Student: The target is a Pseudomonas 3'-5' exonuclease: MSKPRAEVAIDLETLSTSPAAKLLSIGAVAVCAATGQTIKFYTATSVASQPVRKTDASTLDWWSTQSPDARKAFDYAHSDECPTLAEGLTQLTDWLGKLGETHDVHVWGNGADFDIGILNHAYKEISPFVPWYFRNVRDMRTLYDITKRFGLEIKVPRVGTHHNALDDAQFQADVIMESLRQLDDLASQLRAADALAAELVGSA

The starting nanobody is: EVQLVESGGGLVQAGGSLRLFCAASGFTFGNYDIAWLRQAPGKRREWVALIMDDGSTSYADSVKDRFTISRDNAKNTVSLQMNSLKPEDTAIYFCAREVRKPYDLWGQGTQVTVSS

How does it sit?

Tutor: Numbering each chain sequentially, CDR3 lies against the target's Trp62 and Thr65, CDR2 meets target Arg158 and His162, and the framework also touches Thr65. All structures and outcomes here are computed, with no experimental check.

Student: What do arginine 100 to leucine and tyrosine 103 to isoleucine, in CDR3, do to binding?

Tutor: They severely impair predicted binding, leaving no reliable pose. Arg100 hydrogen-bonds to target Asn110's backbone, while Tyr103 packs against target Trp62 and hydrogen-bonds to Thr65. Neither replacement side chain can form hydrogen bonds.

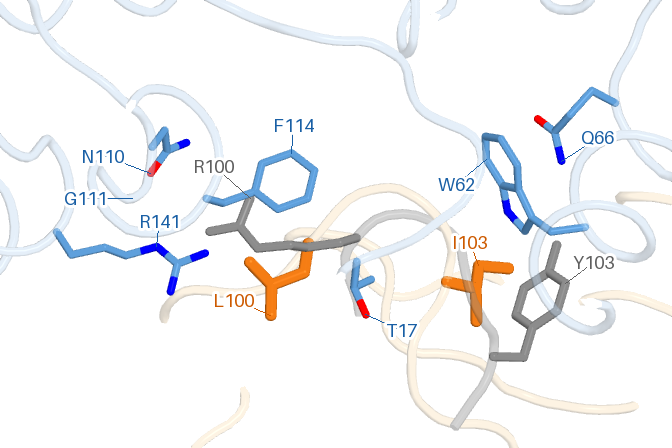
Arginine 100 to leucine and tyrosine 103 to isoleucine near target Asn110 and Trp62, with old side chains gray, new ones orange and the target blue. These views use one predicted model apiece and draw its polar contacts as dashes; a bond that most other predictions lack is treated as absent in the text.

Student: Does a CDR3 variant with glutamate 98 to glycine and tyrosine 103 to phenylalanine lose affinity?

Tutor: Yes, predicted affinity plunges, and the pose becomes uncertain. Glycine removes the side chain that hydrogen-bonds to target Trp62. Phenylalanine keeps the ring but lacks tyrosine's hydroxyl. Either loss could be responsible.

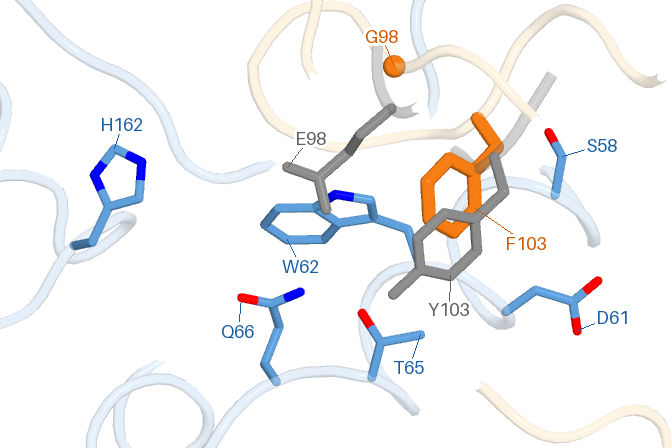
Glutamate 98 to glycine and tyrosine 103 to phenylalanine near target Trp62 and Thr65.

Student: Do glutamate 98 to aspartate and tyrosine 103 to glutamate disrupt association?

Tutor: Yes, modelled association is badly disrupted, with no dependable pose. Aspartate may be too short to reach target Trp62, and glutamate puts charge where a ring packs.

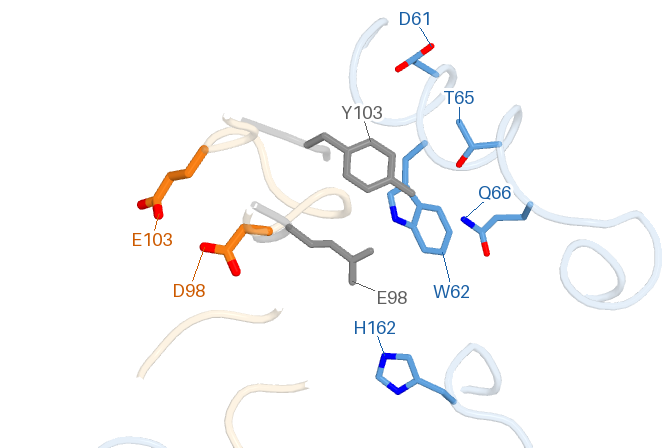
Glutamate 98 to aspartate and tyrosine 103 to glutamate, overlaid on the earlier pose near target Trp62 and Thr65.

Student: What do aspartate 54 to threonine and serine 56 to threonine in CDR2 do, with proline 102 to valine in CDR3?

Tutor: They enhance predicted binding, making this the incumbent, which later variants build on and are judged against. Positions 54 and 56 give up a salt bridge and hydrogen bond with target Arg158 to pack against Tyr144 and Phe171, respectively. Threonine's methyl plausibly suits those rings. Val102 keeps proline's contact with target Ser58 and Thr59, but not Thr17. No single mutation can be credited.

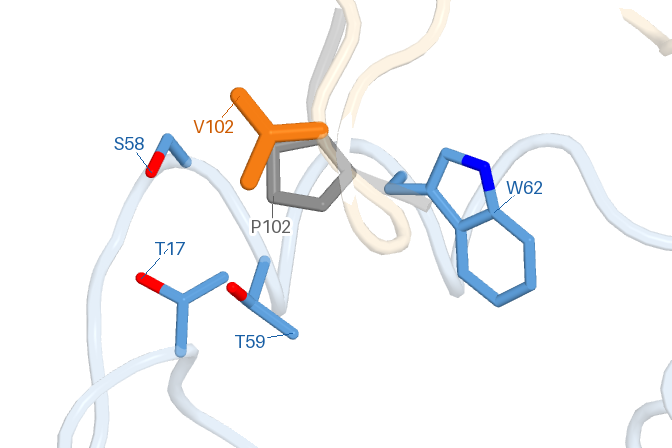
Proline 102 to valine near target Thr17, Ser58 and Thr59.

Student: Does arginine 100 to glutamine with tyrosine 103 to leucine cost affinity?

Tutor: Yes, computed affinity falls steeply, and no convincing pose emerges. In the incumbent, Arg100 forms a salt bridge with target Asp113, which neutral glutamine cannot. Leucine also forfeits Tyr103's hydrogen bonds, now to target Thr65 and Gln66.

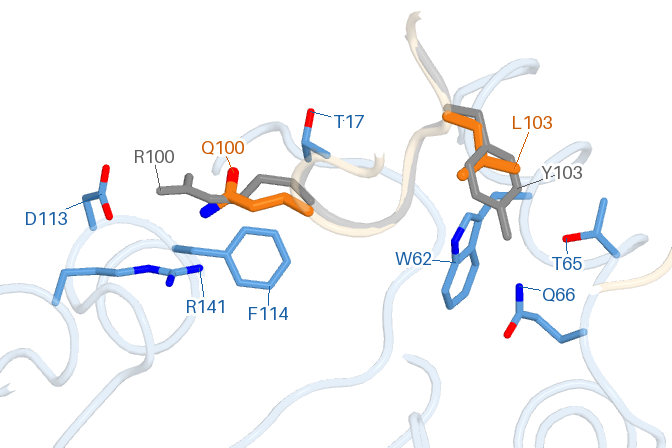
Arginine 100 to glutamine and tyrosine 103 to leucine near target Asp113, Thr65 and Gln66.

Student: Do serine 58 to glycine in CDR2 and tyrosine 103 to serine disrupt association?

Tutor: Yes, predicted association suffers greatly, and placement is unreliable. Glycine removes a side chain resting on target His162. Ser103 offers a hydroxyl, but probably lacks the reach and bulk to replace tyrosine.

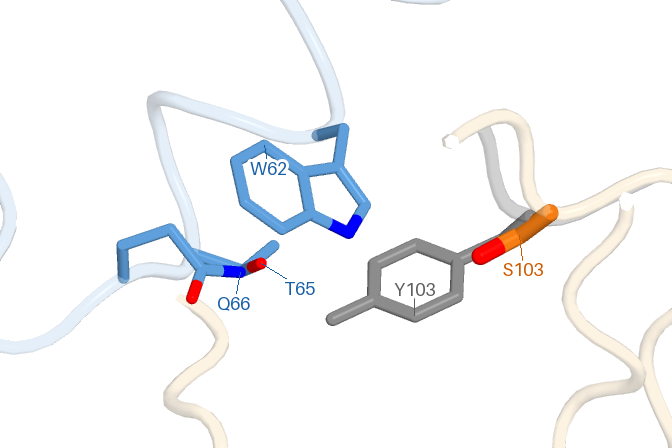
Tyrosine 103 to serine, overlaid on the earlier pose near target Trp62, Thr65 and Gln66.

Student: How do threonine 54 to serine and glutamate 98 to isoleucine affect binding?

Tutor: They heavily impair modelled binding, with no trustworthy pose even though Tyr103 remains. Serine offers target Tyr144 less packing surface, and isoleucine cannot accept Trp62's hydrogen bond.

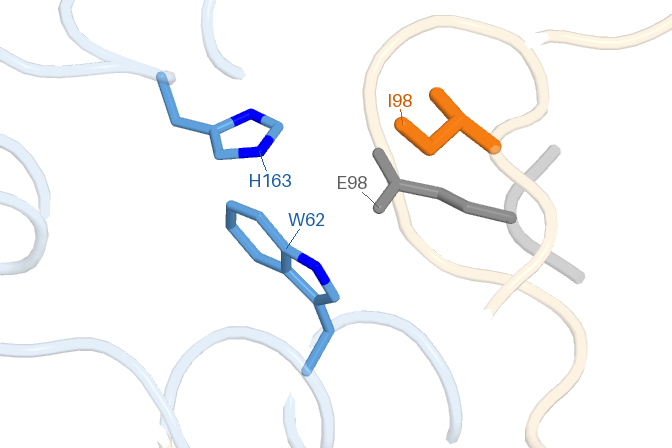
Glutamate 98 to isoleucine near target Trp62 and His163.

Student: Is affinity lost with threonine 56 to leucine and tyrosine 103 to leucine?

Tutor: Yes, a large loss is predicted, and the pose is unresolved. Leu56 might crowd target Phe171, but losing tyrosine's ring and hydroxyl could be explanation enough.

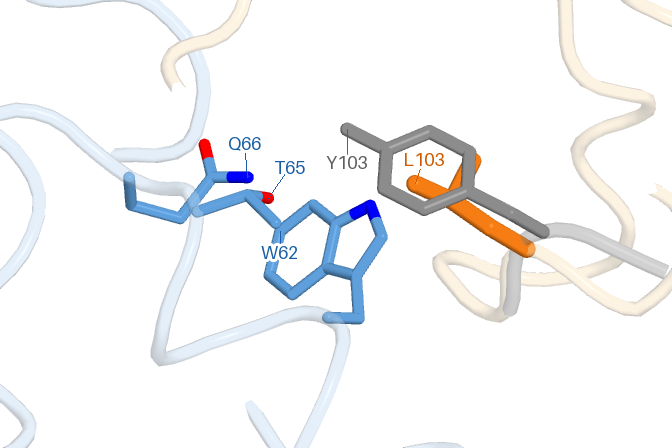
Tyrosine 103 to leucine near target Trp62, Thr65 and Gln66.

Student: Do leucine 50 to glycine and serine 58 to methionine, in CDR2, disrupt association?

Tutor: No, predicted association is essentially unaffected, so the incumbent stays. Position 50 loses contact with target His162, while the longer Met58 touches both His162 and Arg158, perhaps compensating.

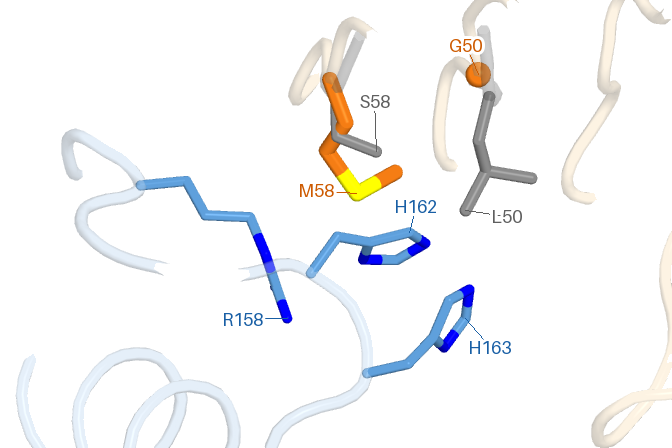
Leucine 50 to glycine and serine 58 to methionine near target Arg158 and His162.

Student: What do leucine 50 to isoleucine, valine 102 to isoleucine and tyrosine 103 to glycine do?

Tutor: They sharply weaken computed binding, leaving no credible pose. The isoleucines are conservative changes beside target His162 and Thr59, so the likelier cause is removing the whole side chain that meets Trp62 and Thr65.

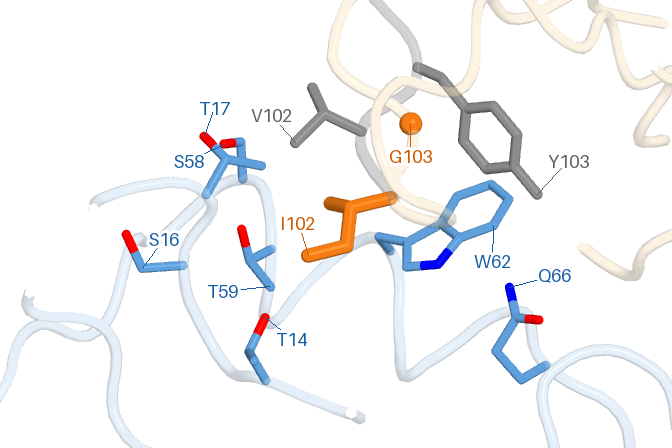
Valine 102 to isoleucine and tyrosine 103 to glycine near target Ser58, Thr59 and Trp62.

Student: Do glutamate 98 to valine, arginine 100 to glycine and tyrosine 103 to asparagine lower affinity?

Tutor: Yes, expected affinity drops drastically, and the pose is doubtful. The side chains bonding to target Trp62, Asp113 and Thr65 all change at once, so their effects cannot be separated.

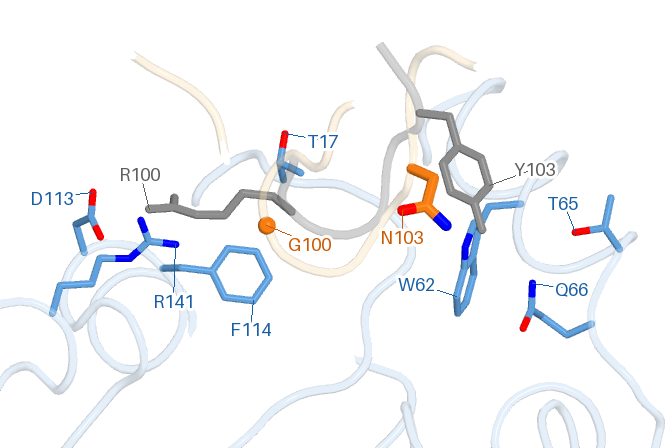
Arginine 100 to glycine and tyrosine 103 to asparagine near target Asp113, Phe114 and Trp62.

Student: Do glutamate 98 to valine, arginine 100 to isoleucine and valine 102 to leucine disrupt association?

Tutor: Yes, severely in the prediction, with no settled pose. Leu102 adds bulk by target Ser58 and Thr59. The other replacements cannot bond to target Trp62 or Asp113, suggesting that hydrophobic surface alone is insufficient here.

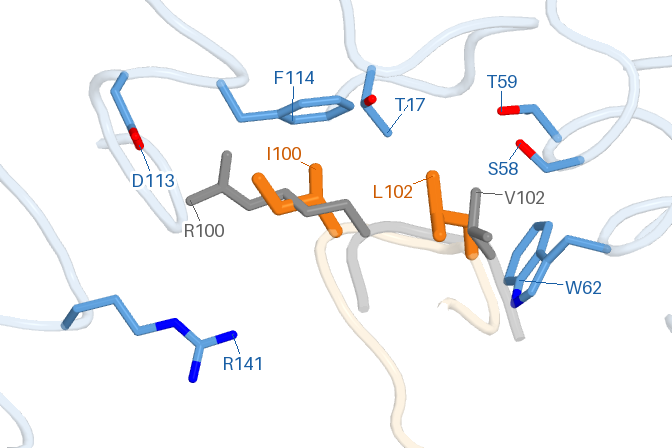
Arginine 100 to isoleucine and valine 102 to leucine near target Asp113, Ser58 and Thr59.

Student: What do methionine 52 to glutamate in CDR2 and lysine 101 to phenylalanine in CDR3 do?

Tutor: They strengthen predicted binding, giving a new incumbent. Met52 only grazes target Arg158, whereas Glu52 forms a salt bridge with it. Phe101 gives up lysine's salt bridge to target Glu13 and hydrogen bond to Leu12's backbone, and packs against Glu13, Trp62 and Phe114. Either mutation could supply the gain.

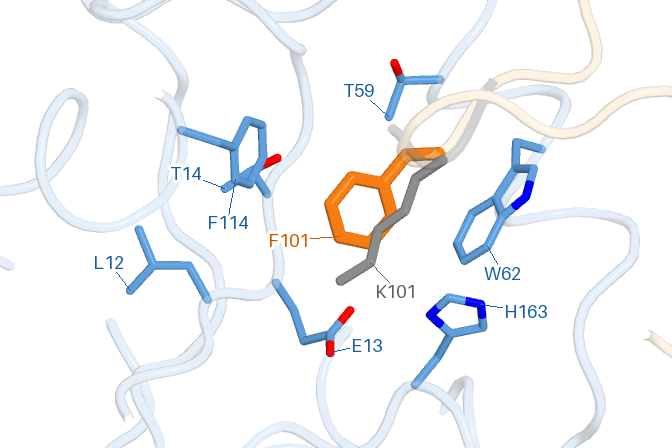
Lysine 101 to phenylalanine near target Glu13, Trp62 and Phe114.

Student: Does leucine 50 to valine with phenylalanine 101 to isoleucine cost affinity?

Tutor: No, modelled affinity rises, and this becomes the incumbent. Val50 only brushes target His162, which the framework's Trp47 now meets. Ile101 leaves target Glu13 and Phe114 to nestle against Thr14, Ser16, Thr17, Thr59 and Trp62, where a compact branched chain may fit better. Binder Glu98 loses its packing on target Trp62 and a hydrogen bond to His163.

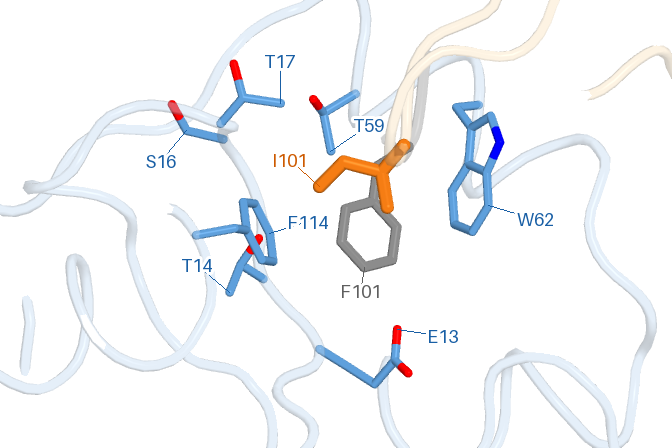
Phenylalanine 101 to isoleucine near target Thr14, Thr17, Thr59 and Trp62.

Student: Do threonine 54 to glycine and isoleucine 101 to lysine disrupt association?

Tutor: Yes, predicted association is much weaker, so the incumbent stands. Gly54 loses target Tyr144. Lys101 restores the salt bridge to target Glu13 but abandons the threonine-rich patch. The bridge apparently cannot offset the combined loss of packing.

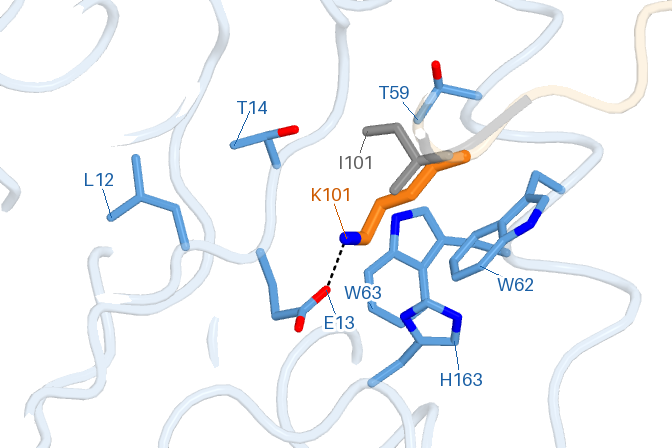
Isoleucine 101 to lysine near target Glu13, Thr14 and Trp62.

Student: Which design is best overall?

Tutor: The incumbent, carrying Val50, Glu52, Thr54, Thr56, Ile101 and Val102. Its interface is confidently modelled, and its predicted binding far exceeds the starting design's: EVQLVESGGGLVQAGGSLRLFCAASGFTFGNYDIAWLRQAPGKRREWVAVIEDTGTTSYADSVKDRFTISRDNAKNTVSLQMNSLKPEDTAIYFCAREVRIVYDLWGQGTQVTVSS

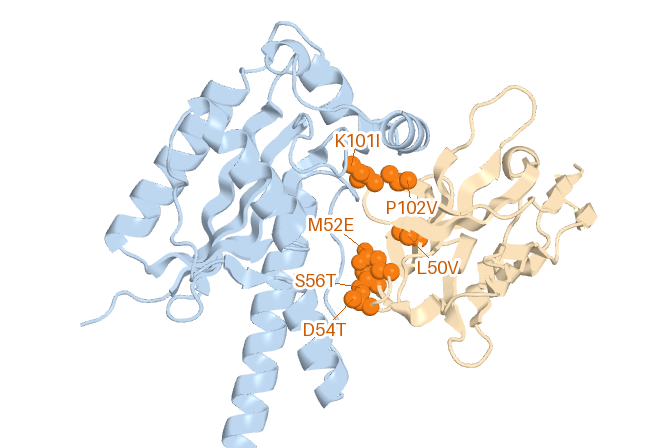
The final complex, with the target pale blue, the binder pale orange and side chains differing from the start as orange spheres.

Student: What does this target want from a binder?

Tutor: In CDR3, the predictions favor glutamate at 98 for target Trp62, arginine at 100 for Asp113, and tyrosine at 103 for Trp62, Thr65 and Gln66. Positions 101 and 102 appear to suit branched hydrophobic residues. In CDR2, they favor an acid at 52 for target Arg158 and threonines at 54 and 56 for Tyr144 and Phe171, while 50 seems more forgiving.

They argue against replacing Glu98, Arg100 or Tyr103, or pairing glycine at 54 with lysine at 101. Every variant combines mutations, so each preference remains an inference.